# Shaping a nanobody against a DNA alkylation repair enzyme

The target was a DNA alkylation repair enzyme from Marinilabilia.

Target sequence: MKFFTVQPEIDRQIESVMRRIRNLKDGETADLMKESGARYRQNYGVSVVYLRKIAGDFPKSEALASRLWAREIRETMILATMLVDFESLPEESLNEWGQMLHTIELSEQIGRNLLSGEKVSPQFLIDWLRSEQVYAKYAAAMGIGWRLRLVGGDSFSELPDLMDEFRAMASDPQMMRAAGFALKMAGRYSSFKELIFNSVKEWTKDDNVCISETGKDVVFELEAFM

Starting nanobody, numbered sequentially along the chain: QVQLVESGGGLVQAGGSLRLSCAASGRTLRLDAMGWFRQAQGKEREFVATINWRDGLTYYTNSVKGRFTISRDDATNTVYLQMNSLKPEDTAIYYCAADDFWFLSFFEEFFEEDYWGQGTQVTVSS

Structure prediction before any mutation:
């Protein structure tokens, strides 16, 4: 059970956030998301573009983000990932957030908004990538891929040591796209391109269809840049 | 390596309709999403509508819901935007965009590195 101290300014910020979410509620979109398998305790159907605009009106704050996350509403959980920097949360708290991940969407959002940061330790991402929690693995792969895309090829020099982990993810239909994304982002850089290409070229011959399709997707992408 | 060509823009009276088309060519085998964005003079480019290529789900900005419909033709790699009940505030340059690594979340954002068309002007007179 999580308890929060009374903080009137944070309470006012939460009220303001909730008002804006309710004003943008889209029940039809929420229903379509539920039909596609995106299951949240509560879902207002608000687009991520509007959520990013909402986040822009509030300062980054561990206190606000932690309360928004704890509400377990799709919109407040996504906003929490936009409203805190990695270094502002204790590692124990971030690991708890990782265990609470339960949709691909949320895994993609935490990966892009929080785990892609330059100050995220490579070992933290590696630990999540190696965990037993599917959504945490997905989020770590997304964080690695976005970090490479947004910061540059040298922002995650550990990637070649993780090819077995990415291959294991690629064998699973739930995770294969996240592995493919990370490999495609890395493969655009000369420091990784040949290693990745040679490794995934062998995947294209694999009996596991998820691995072979991921390999073909990555090879196709890399050939466009060769 | 993907090229996007928009067409169908023009001048129309308020309450009228237009249909925009965007044909994708080149290395289109892996397109995951296509969409429309618009930019009014002096404003930031804003999301209008997207369609996920794999599941067919569509997403709209709130100001166009019920008036605009995005659709696709898989045989020609073409996306359409049917714009009905047009208002002067719909006046903008409309850009087509395509993304080859669509995420499973509801994305209404395309990035500078994605594929963009040249744009087509839509002007709605009062």
């Amino acid at each position: 059970m999580k308890f929060f101290t009374v903080q009137p300014e944070i309470d006012r910020q939460i009220e303001s956030v909730m008002r804006r979410i309710r004003n943008l509620k889209d029940g039809e979109t929420a229903d379509l998301m539920k039909e596609s398998g995106a299951r949240y305790r509560q879902n207002y159907g608000v687009s991520v573009v509007y959520l990013r605009k909402i986040a822009g009106d509030f300062p980054k704050s561990e206190a606000l983000a932690s309360r928004l996350w704890a509400r377990e509403i799709r919109e407040t959980m996504i906003l929490a990932t936009m409203l805190v920097d990695f270094e502002s949360l204790p590692e124990e708290s971030l690991n708890e957030w990782g265990q609470m991940l339960h949709t691909i969407e949320l895994s993609e959002q935490i990966g892009r908004n929080l785990l892609s940061g330059e100050k995220v330790s490579p070992q933290f991402l590696i630990d999540w990538l190696r965990s037993e929690q599917v959504y945490a693995k997905y989020a770590a792969a997304m964080g690695i891929g976005w970090r490479l895309r947004l910061v540059g090829g040298d922002s995650f020099s550990e990637l070649p040591d993780l090819m077995d982990e990415f291959r294991a993810m690629a064998s699973d239909p739930q995770m294969m796209r996240a592995a493919g994304f990370a490999l495609k982002m890395a493969g655009r850089y000369s420091s990784f391109k040949e290693l990745i290409f040679n490794s995934v070229k062998e995947w294209t011959k694999d009996d596991n269809v998820c691995i072979s399709e991921t390999g073909k997707d990555v090879v196709f992408e890399l050939e466009a840049f060769m | 390596q993907v090229q996007l060509v928009e067409s169908g823009g023009g001048l129309v009276q308020a309450g009228g309709s237009l249909r925009l088309s965007c044909a994708a060519s080149g290395r289109t085998l892996r397109l995951d999403a296509m969409g429309w964005f618009r930019q009014a003079q002096g404003k930031e480019r804003e999301f209008v509508a997207t369609i996920n290529w794999r599941d067919g789900l569509t997403y709209y900005t709130n100001s166009v819901k019920g008036r605009f419909t995005i659709s696709r033709d898989d045989a020609t790699n073409t996306v359409y935007l049917q714009m009905n009940s047009l208002k002067p505030e719909d006046t903008a340059i409309y850009y087509c965009a395509a993304d080859d690594f669509w995420f499973l979340s509801f994305f209404e954002e395309f990035f500078e590195e994605d594929y963009w068309g040249q744009g087509t002007q839509v002007t709605v007179s009062s």

All structures and outcomes here were predicted by a model, and none was measured in an experiment.

## The CDR3 and CDR1 loops

The first variant combined F107→L and F111→I in the binder's CDR3 and was predicted to be deleterious. Both substitutions replaced an aromatic ring with a smaller aliphatic side chain. Neither the starting nanobody nor the variant could be placed reliably on the target, so no contacts explained the result.

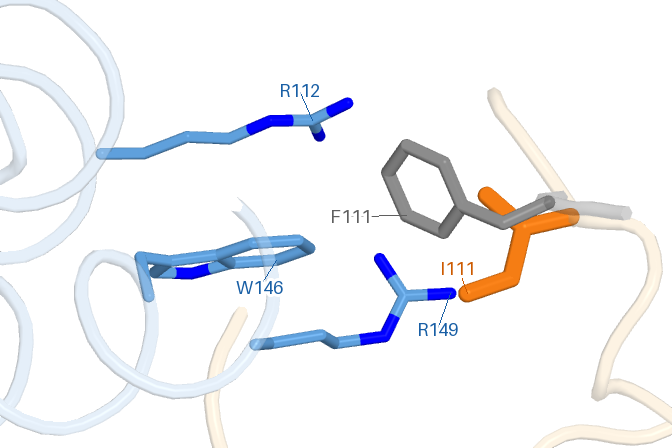
Binder F111→I near target R112, W146 and R149, with the old side chain in gray, the new one in orange and target residues in blue. The close-ups each come from a single predicted structure, whose polar contacts are dashed; a bond that most other predictions lack is treated as absent in the text.

D32→K, a charge reversal in CDR1, was also predicted to be deleterious. The binder's position remained uncertain, leaving no basis for assigning the lysine a partner.

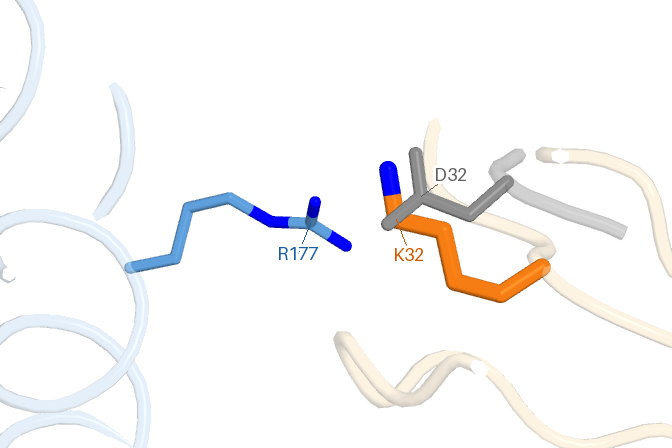
Binder D32→K, shown with target R177.

Back in CDR3, the prediction for S105→G was again deleterious. Glycine removed a hydroxyl and allowed more backbone freedom, but without a dependable model of the complex, the cause stayed open.

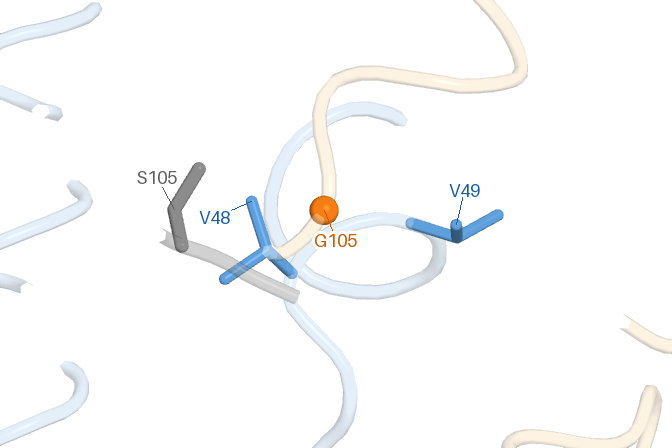
Binder S105→G near target V48 and V49, with the old binder laid onto the new pose.

D100→S, also in CDR3, was predicted to be beneficial, and this variant became the working design. The nanobody now had a definite placement, with S100 just grazing target K184 and E221. An aspartate there may have been repelled by E221, a penalty that a small, neutral serine would avoid.

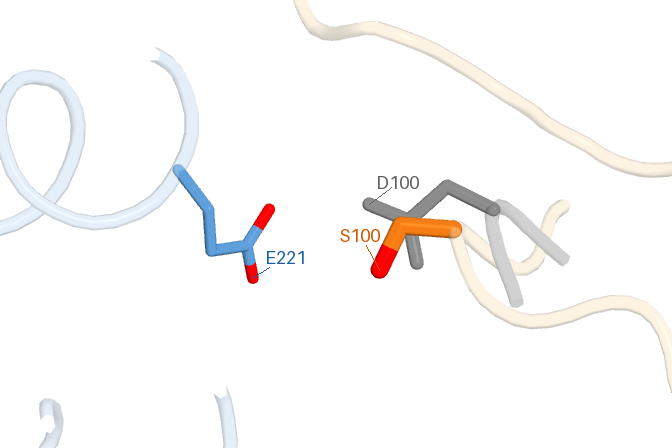
Binder D100→S beside target E221.

## Facing the target's arginines

Shortening a CDR3 acid through E113→D was predicted to be beneficial, and the substitution was kept. The glutamate had made only glancing contact with target R149, whereas the aspartate rested against it and formed salt bridges with both R149 and R188. Since the charge was unchanged, the gain probably came from placing the carboxylate better between the two arginines.

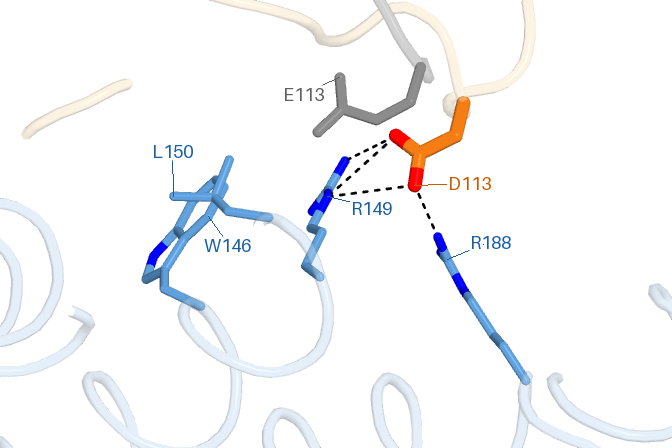
Binder E113→D among target W146, R149, L150 and R188.

F106→Q in CDR3 came out as deleterious in the prediction. The phenylalanine had lain against target E108, Q109 and R112, while glutamine kept only R112, adding a hydrogen bond to it. Binder F101 also moved from target R177 to R149, K184 and M185. In this setting, the new contacts apparently did not make up for the ring's broad surface.

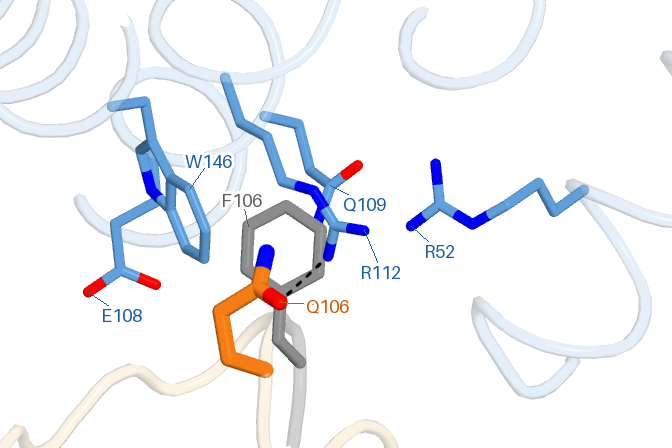
Binder F106→Q with target E108, Q109, R112 and their neighbors.

The next variant paired D32→K with L104→E in CDR3 and was predicted to be beneficial. Binder position 32 switched its salt bridge from target R177 to D217. Binder E104 retained leucine's contact with target I104 and its backbone hydrogen bond to target E108, lost contact with target E105, and gained a salt bridge to R177.

The pair looked complementary, with the new acid taking over the arginine that position 32 had released. Neither substitution could be credited alone, however, as D32→K had been tried singly only in the starting nanobody. Both entered the working design.

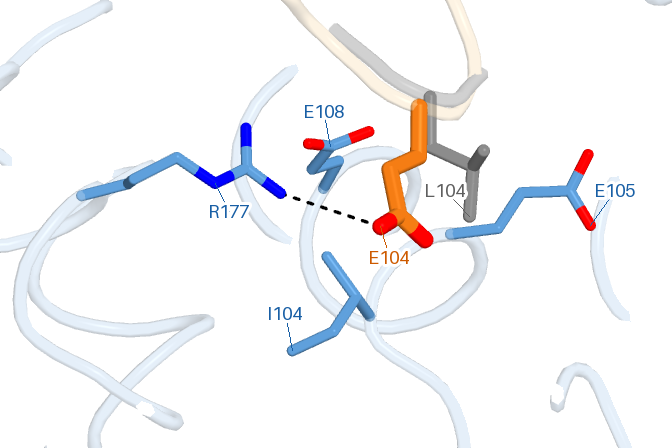
Binder L104→E with target I104, E105, E108 and R177.

## The middle of CDR3

Together, the binder substitutions S105→W, F106→G, E108→R and F111→Y were predicted to be strongly deleterious. W105 gave up serine's hydrogen bonds to target E108 and Q109 and lay against target L32, M33, S36 and E105. G106 kept none of the ring's contacts, and binder R108 lost glutamate's hydrogen bond to target S47, only brushing V49. Y111 stayed on target W146 and hydrogen-bonded to R112 but left R149.

The whole nanobody shifted, also separating binder R30 from target K216 and binder E109 from target V49. With so much moving, no single substitution could be blamed.

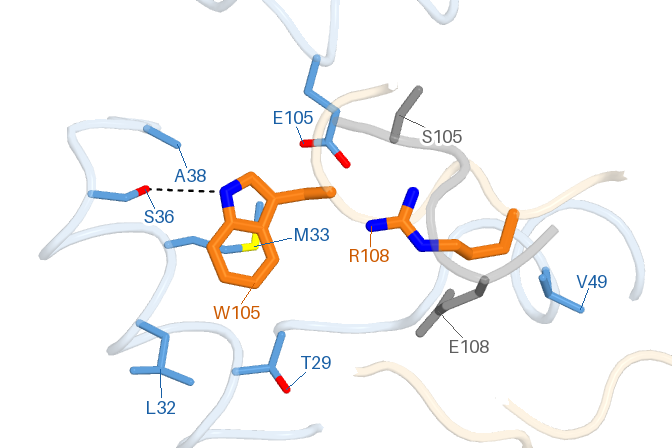
Binder S105→W and E108→R amid target residues including L32, M33, S36, V49 and E105.

F106→D was predicted to be deleterious. Aspartate formed salt bridges with target R52 and R112, but the ring's packing on target E108, Q109 and R112 disappeared, as did that of binder E108 on target S47. A charged group must shed water to enter an interface, and the new bridges may not have repaid both that cost and the lost packing.

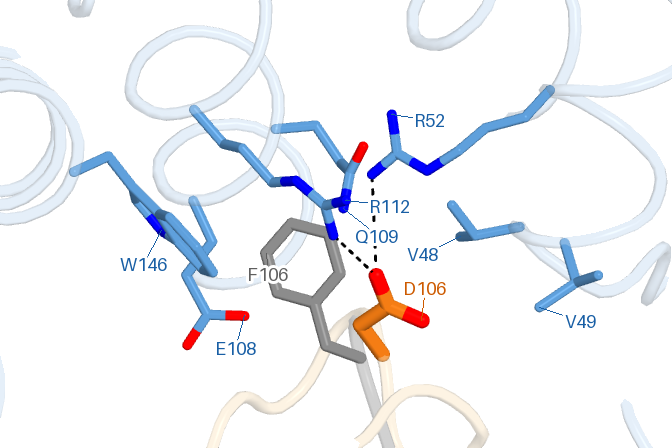
Binder F106→D with target R52, E108, Q109, R112 and nearby residues.

For S105→K, the predicted effect was strongly deleterious. Serine had nestled against target E105 and Q109 and hydrogen-bonded to target E108 and Q109. With lysine, the nanobody could no longer be placed with confidence. Although the nearby acids might seem to invite a positive charge, the site probably had room only for a small hydrogen-bonding group.

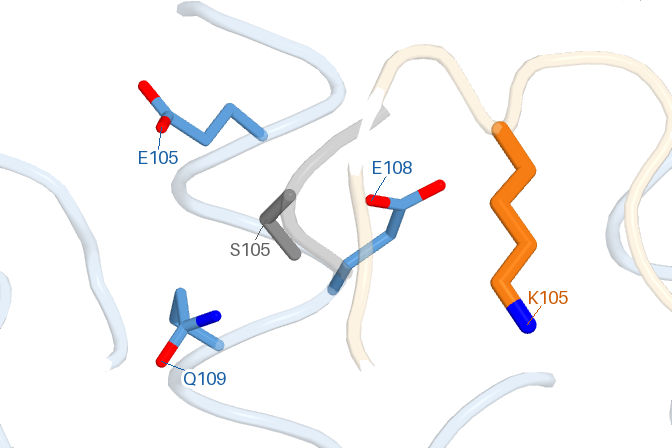
Binder S105→K near target E105, E108 and Q109, with the variant laid onto the earlier design's pose.

## Across the three loops

A variant combining L29→S in CDR1, L57→S in CDR2, and D99→S and F106→Q in CDR3 was predicted to be beneficial, and all four substitutions were carried forward. S29 only skimmed target F220, where leucine had packed, and positions 57 and 99 had no consistent target contact before or after. Q106 again traded the ring's wider contacts for packing and a hydrogen bond at target R112, while binder F101 left target R177 for K184 and M185.

The contacts did not explain the gain. Because F106→Q had been deleterious alone, the serines or the earlier changes at 32 and 104 may have offset its cost or altered its effect.

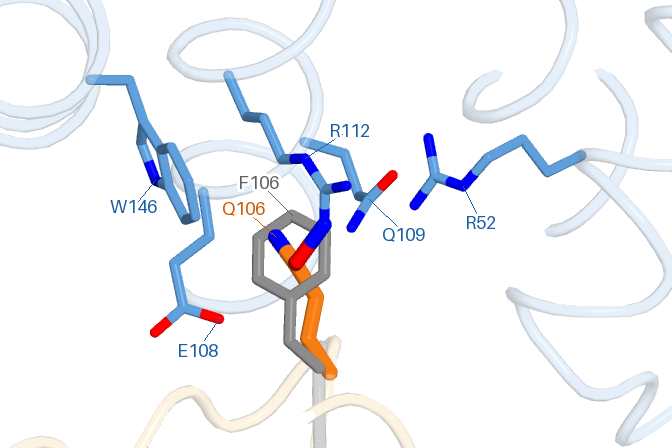
Binder F106→Q in the combined variant, with target R52, E108, Q109, R112 and W146.

R30→K in CDR1, with S100→W, W102→Q and E108→S in CDR3, was predicted to be strongly deleterious. Binder R30 had formed salt bridges with target E213 and D217, but lysine kept only a contact with F220. W100 packed on target F220 and E221, losing the hydrogen bonds that serine by then made to K184 and E221. Q102 preserved the backbone hydrogen bond to target R177, while binder S108 let go of target S47.

Elsewhere, binder N62 reached target Y50, but binder R27, K32 and K65 lost contacts with target A224, D217 and T29, respectively. The widespread loss of polar contacts was a plausible cause.

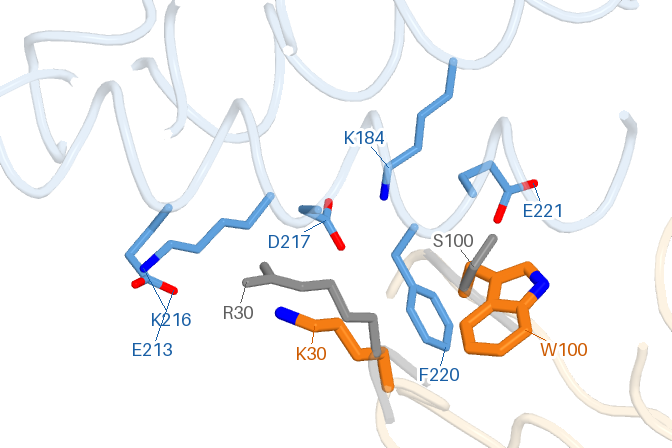
Binder R30→K and S100→W with target K184, E213, K216, D217, F220 and E221.

Reversing one CDR3 charge, E109→K, was predicted to be strongly deleterious too. The glutamate had rested on target V49 and bridged R52 and R112, whereas lysine found no lasting partner, probably because those arginines repelled it. Binder E104 gained some packing, but binder W102 lost its backbone bond to target R177, Q106 its packing on target R112, and R27 its contact with target A224.

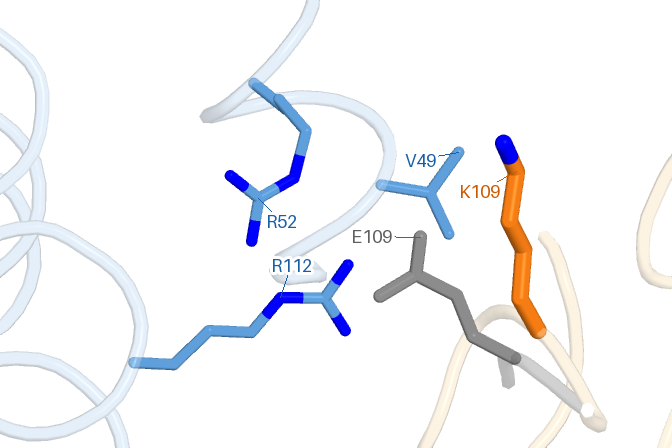
Binder E109→K beside target V49, R52 and R112.

The prediction was deleterious for R27→S and R30→N in CDR1 combined with S105→N and F111→L in CDR3. Removing the arginines cost salt bridges to target E223, E213 and D217, although both replacements still touched F220 and N30 hydrogen-bonded to target D217 and E221. Binder N105 turned from target E108 and Q109 toward M33 and E105, while L111 kept phenylalanine's contacts with target W146 and R149.

Binder Q106 also parted from target R112, and binder K65 from target T29. The lost salt bridges and serine hydrogen bonds were likely contributors, though their effects could not be separated.

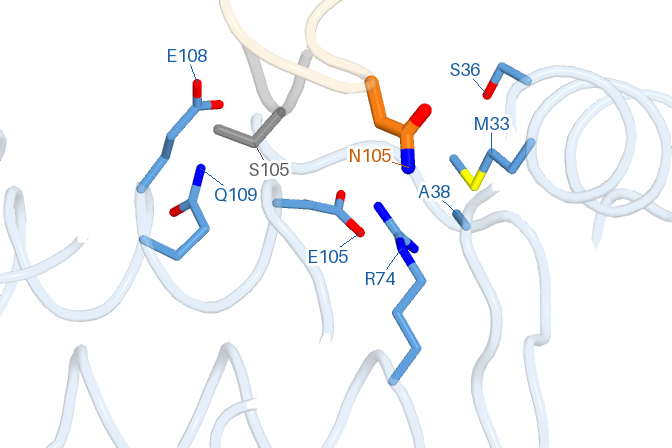
Binder S105→N with target residues including M33, E105, E108 and Q109.

S100→L and D113→T, both in CDR3, were jointly predicted to be strongly deleterious. Leucine leaned on target F220 and lost the hydrogen bonds to K184 and E221. Threonine offered a hydrogen bond to target R149 in place of salt bridges to R149 and R188, and binder D114 lost its own bridge to R149. Either disruption could have accounted for the decline.

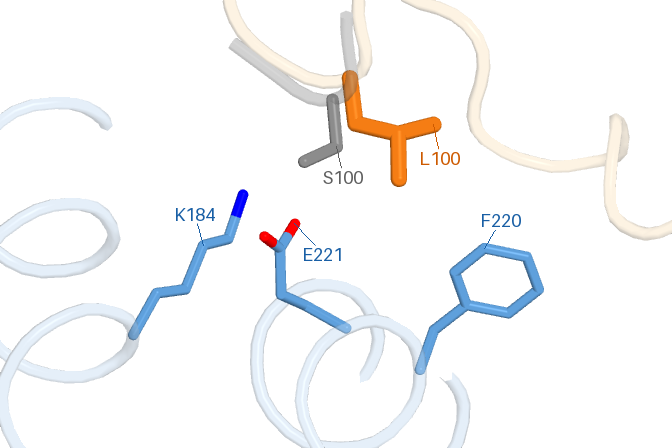
Binder S100→L near target K184, F220 and E221.

In CDR2, R54→I was predicted to be neutral and was not kept. The arginine had sat close to target R177, a like charge, while isoleucine made no persistent contact. Any repulsion between the arginines was presumably mild.

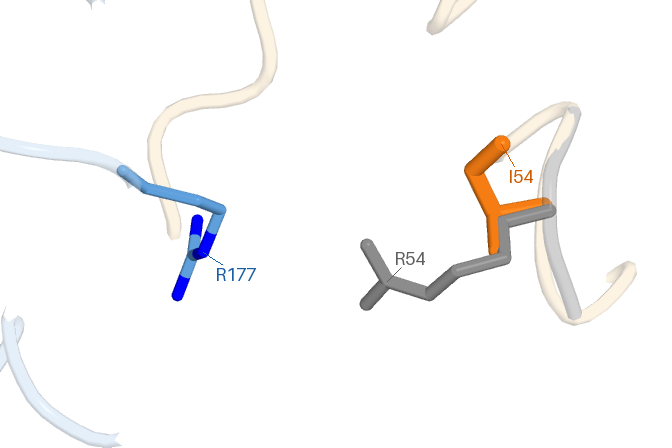
Binder R54→I, shown with target R177.

## The whole interface

The best design carried L29→S, D32→K, L57→S, D99→S, D100→S, L104→E, F106→Q and E113→D. Together these were predicted to be strongly beneficial relative to the start, and the interface was modelled with confidence.

Final sequence: QVQLVESGGGLVQAGGSLRLSCAASGRTSRLKAMGWFRQAQGKEREFVATINWRDGSTYYTNSVKGRFTISRDDATNTVYLQMNSLKPEDTAIYYCAASSFWFESQFEEFFEDDYWGQGTQVTVSS

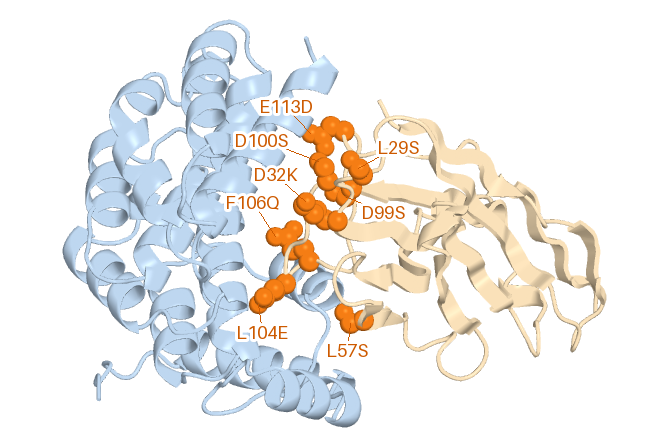
The final complex, with the target in pale blue, the binder in pale orange and side chains that differ from the start as orange spheres.

The predictions favored a binder whose charges complemented the target's. In CDR3, that meant glutamate at 109 for target R52 and R112, aspartate at 113 for target R149 and R188, and glutamate at 104 for target R177. In CDR1, R27, R30 and K32 met target E223, E213 and D217, although support for these three and for E104 came only from combined substitutions.

They also favored small polar side chains at binder positions 100 and 105, where serines hydrogen-bonded to target E221 and to target E108 and Q109. Binder F101, F103 and F111 supplied hydrophobic packing around target M142, W146, F181 and M185, though the need for each ring was never tested alone. At position 106, phenylalanine beat glutamine and aspartate in single substitutions, and glutamine was carried forward only alongside other changes.

The models argued against lysine at 109, glycine or larger residues at 105, an acid or probably a bulky group at 100, and, less certainly, removing the CDR1 arginines. A new salt bridge alone was no guarantee of better predicted binding when packing was lost in exchange.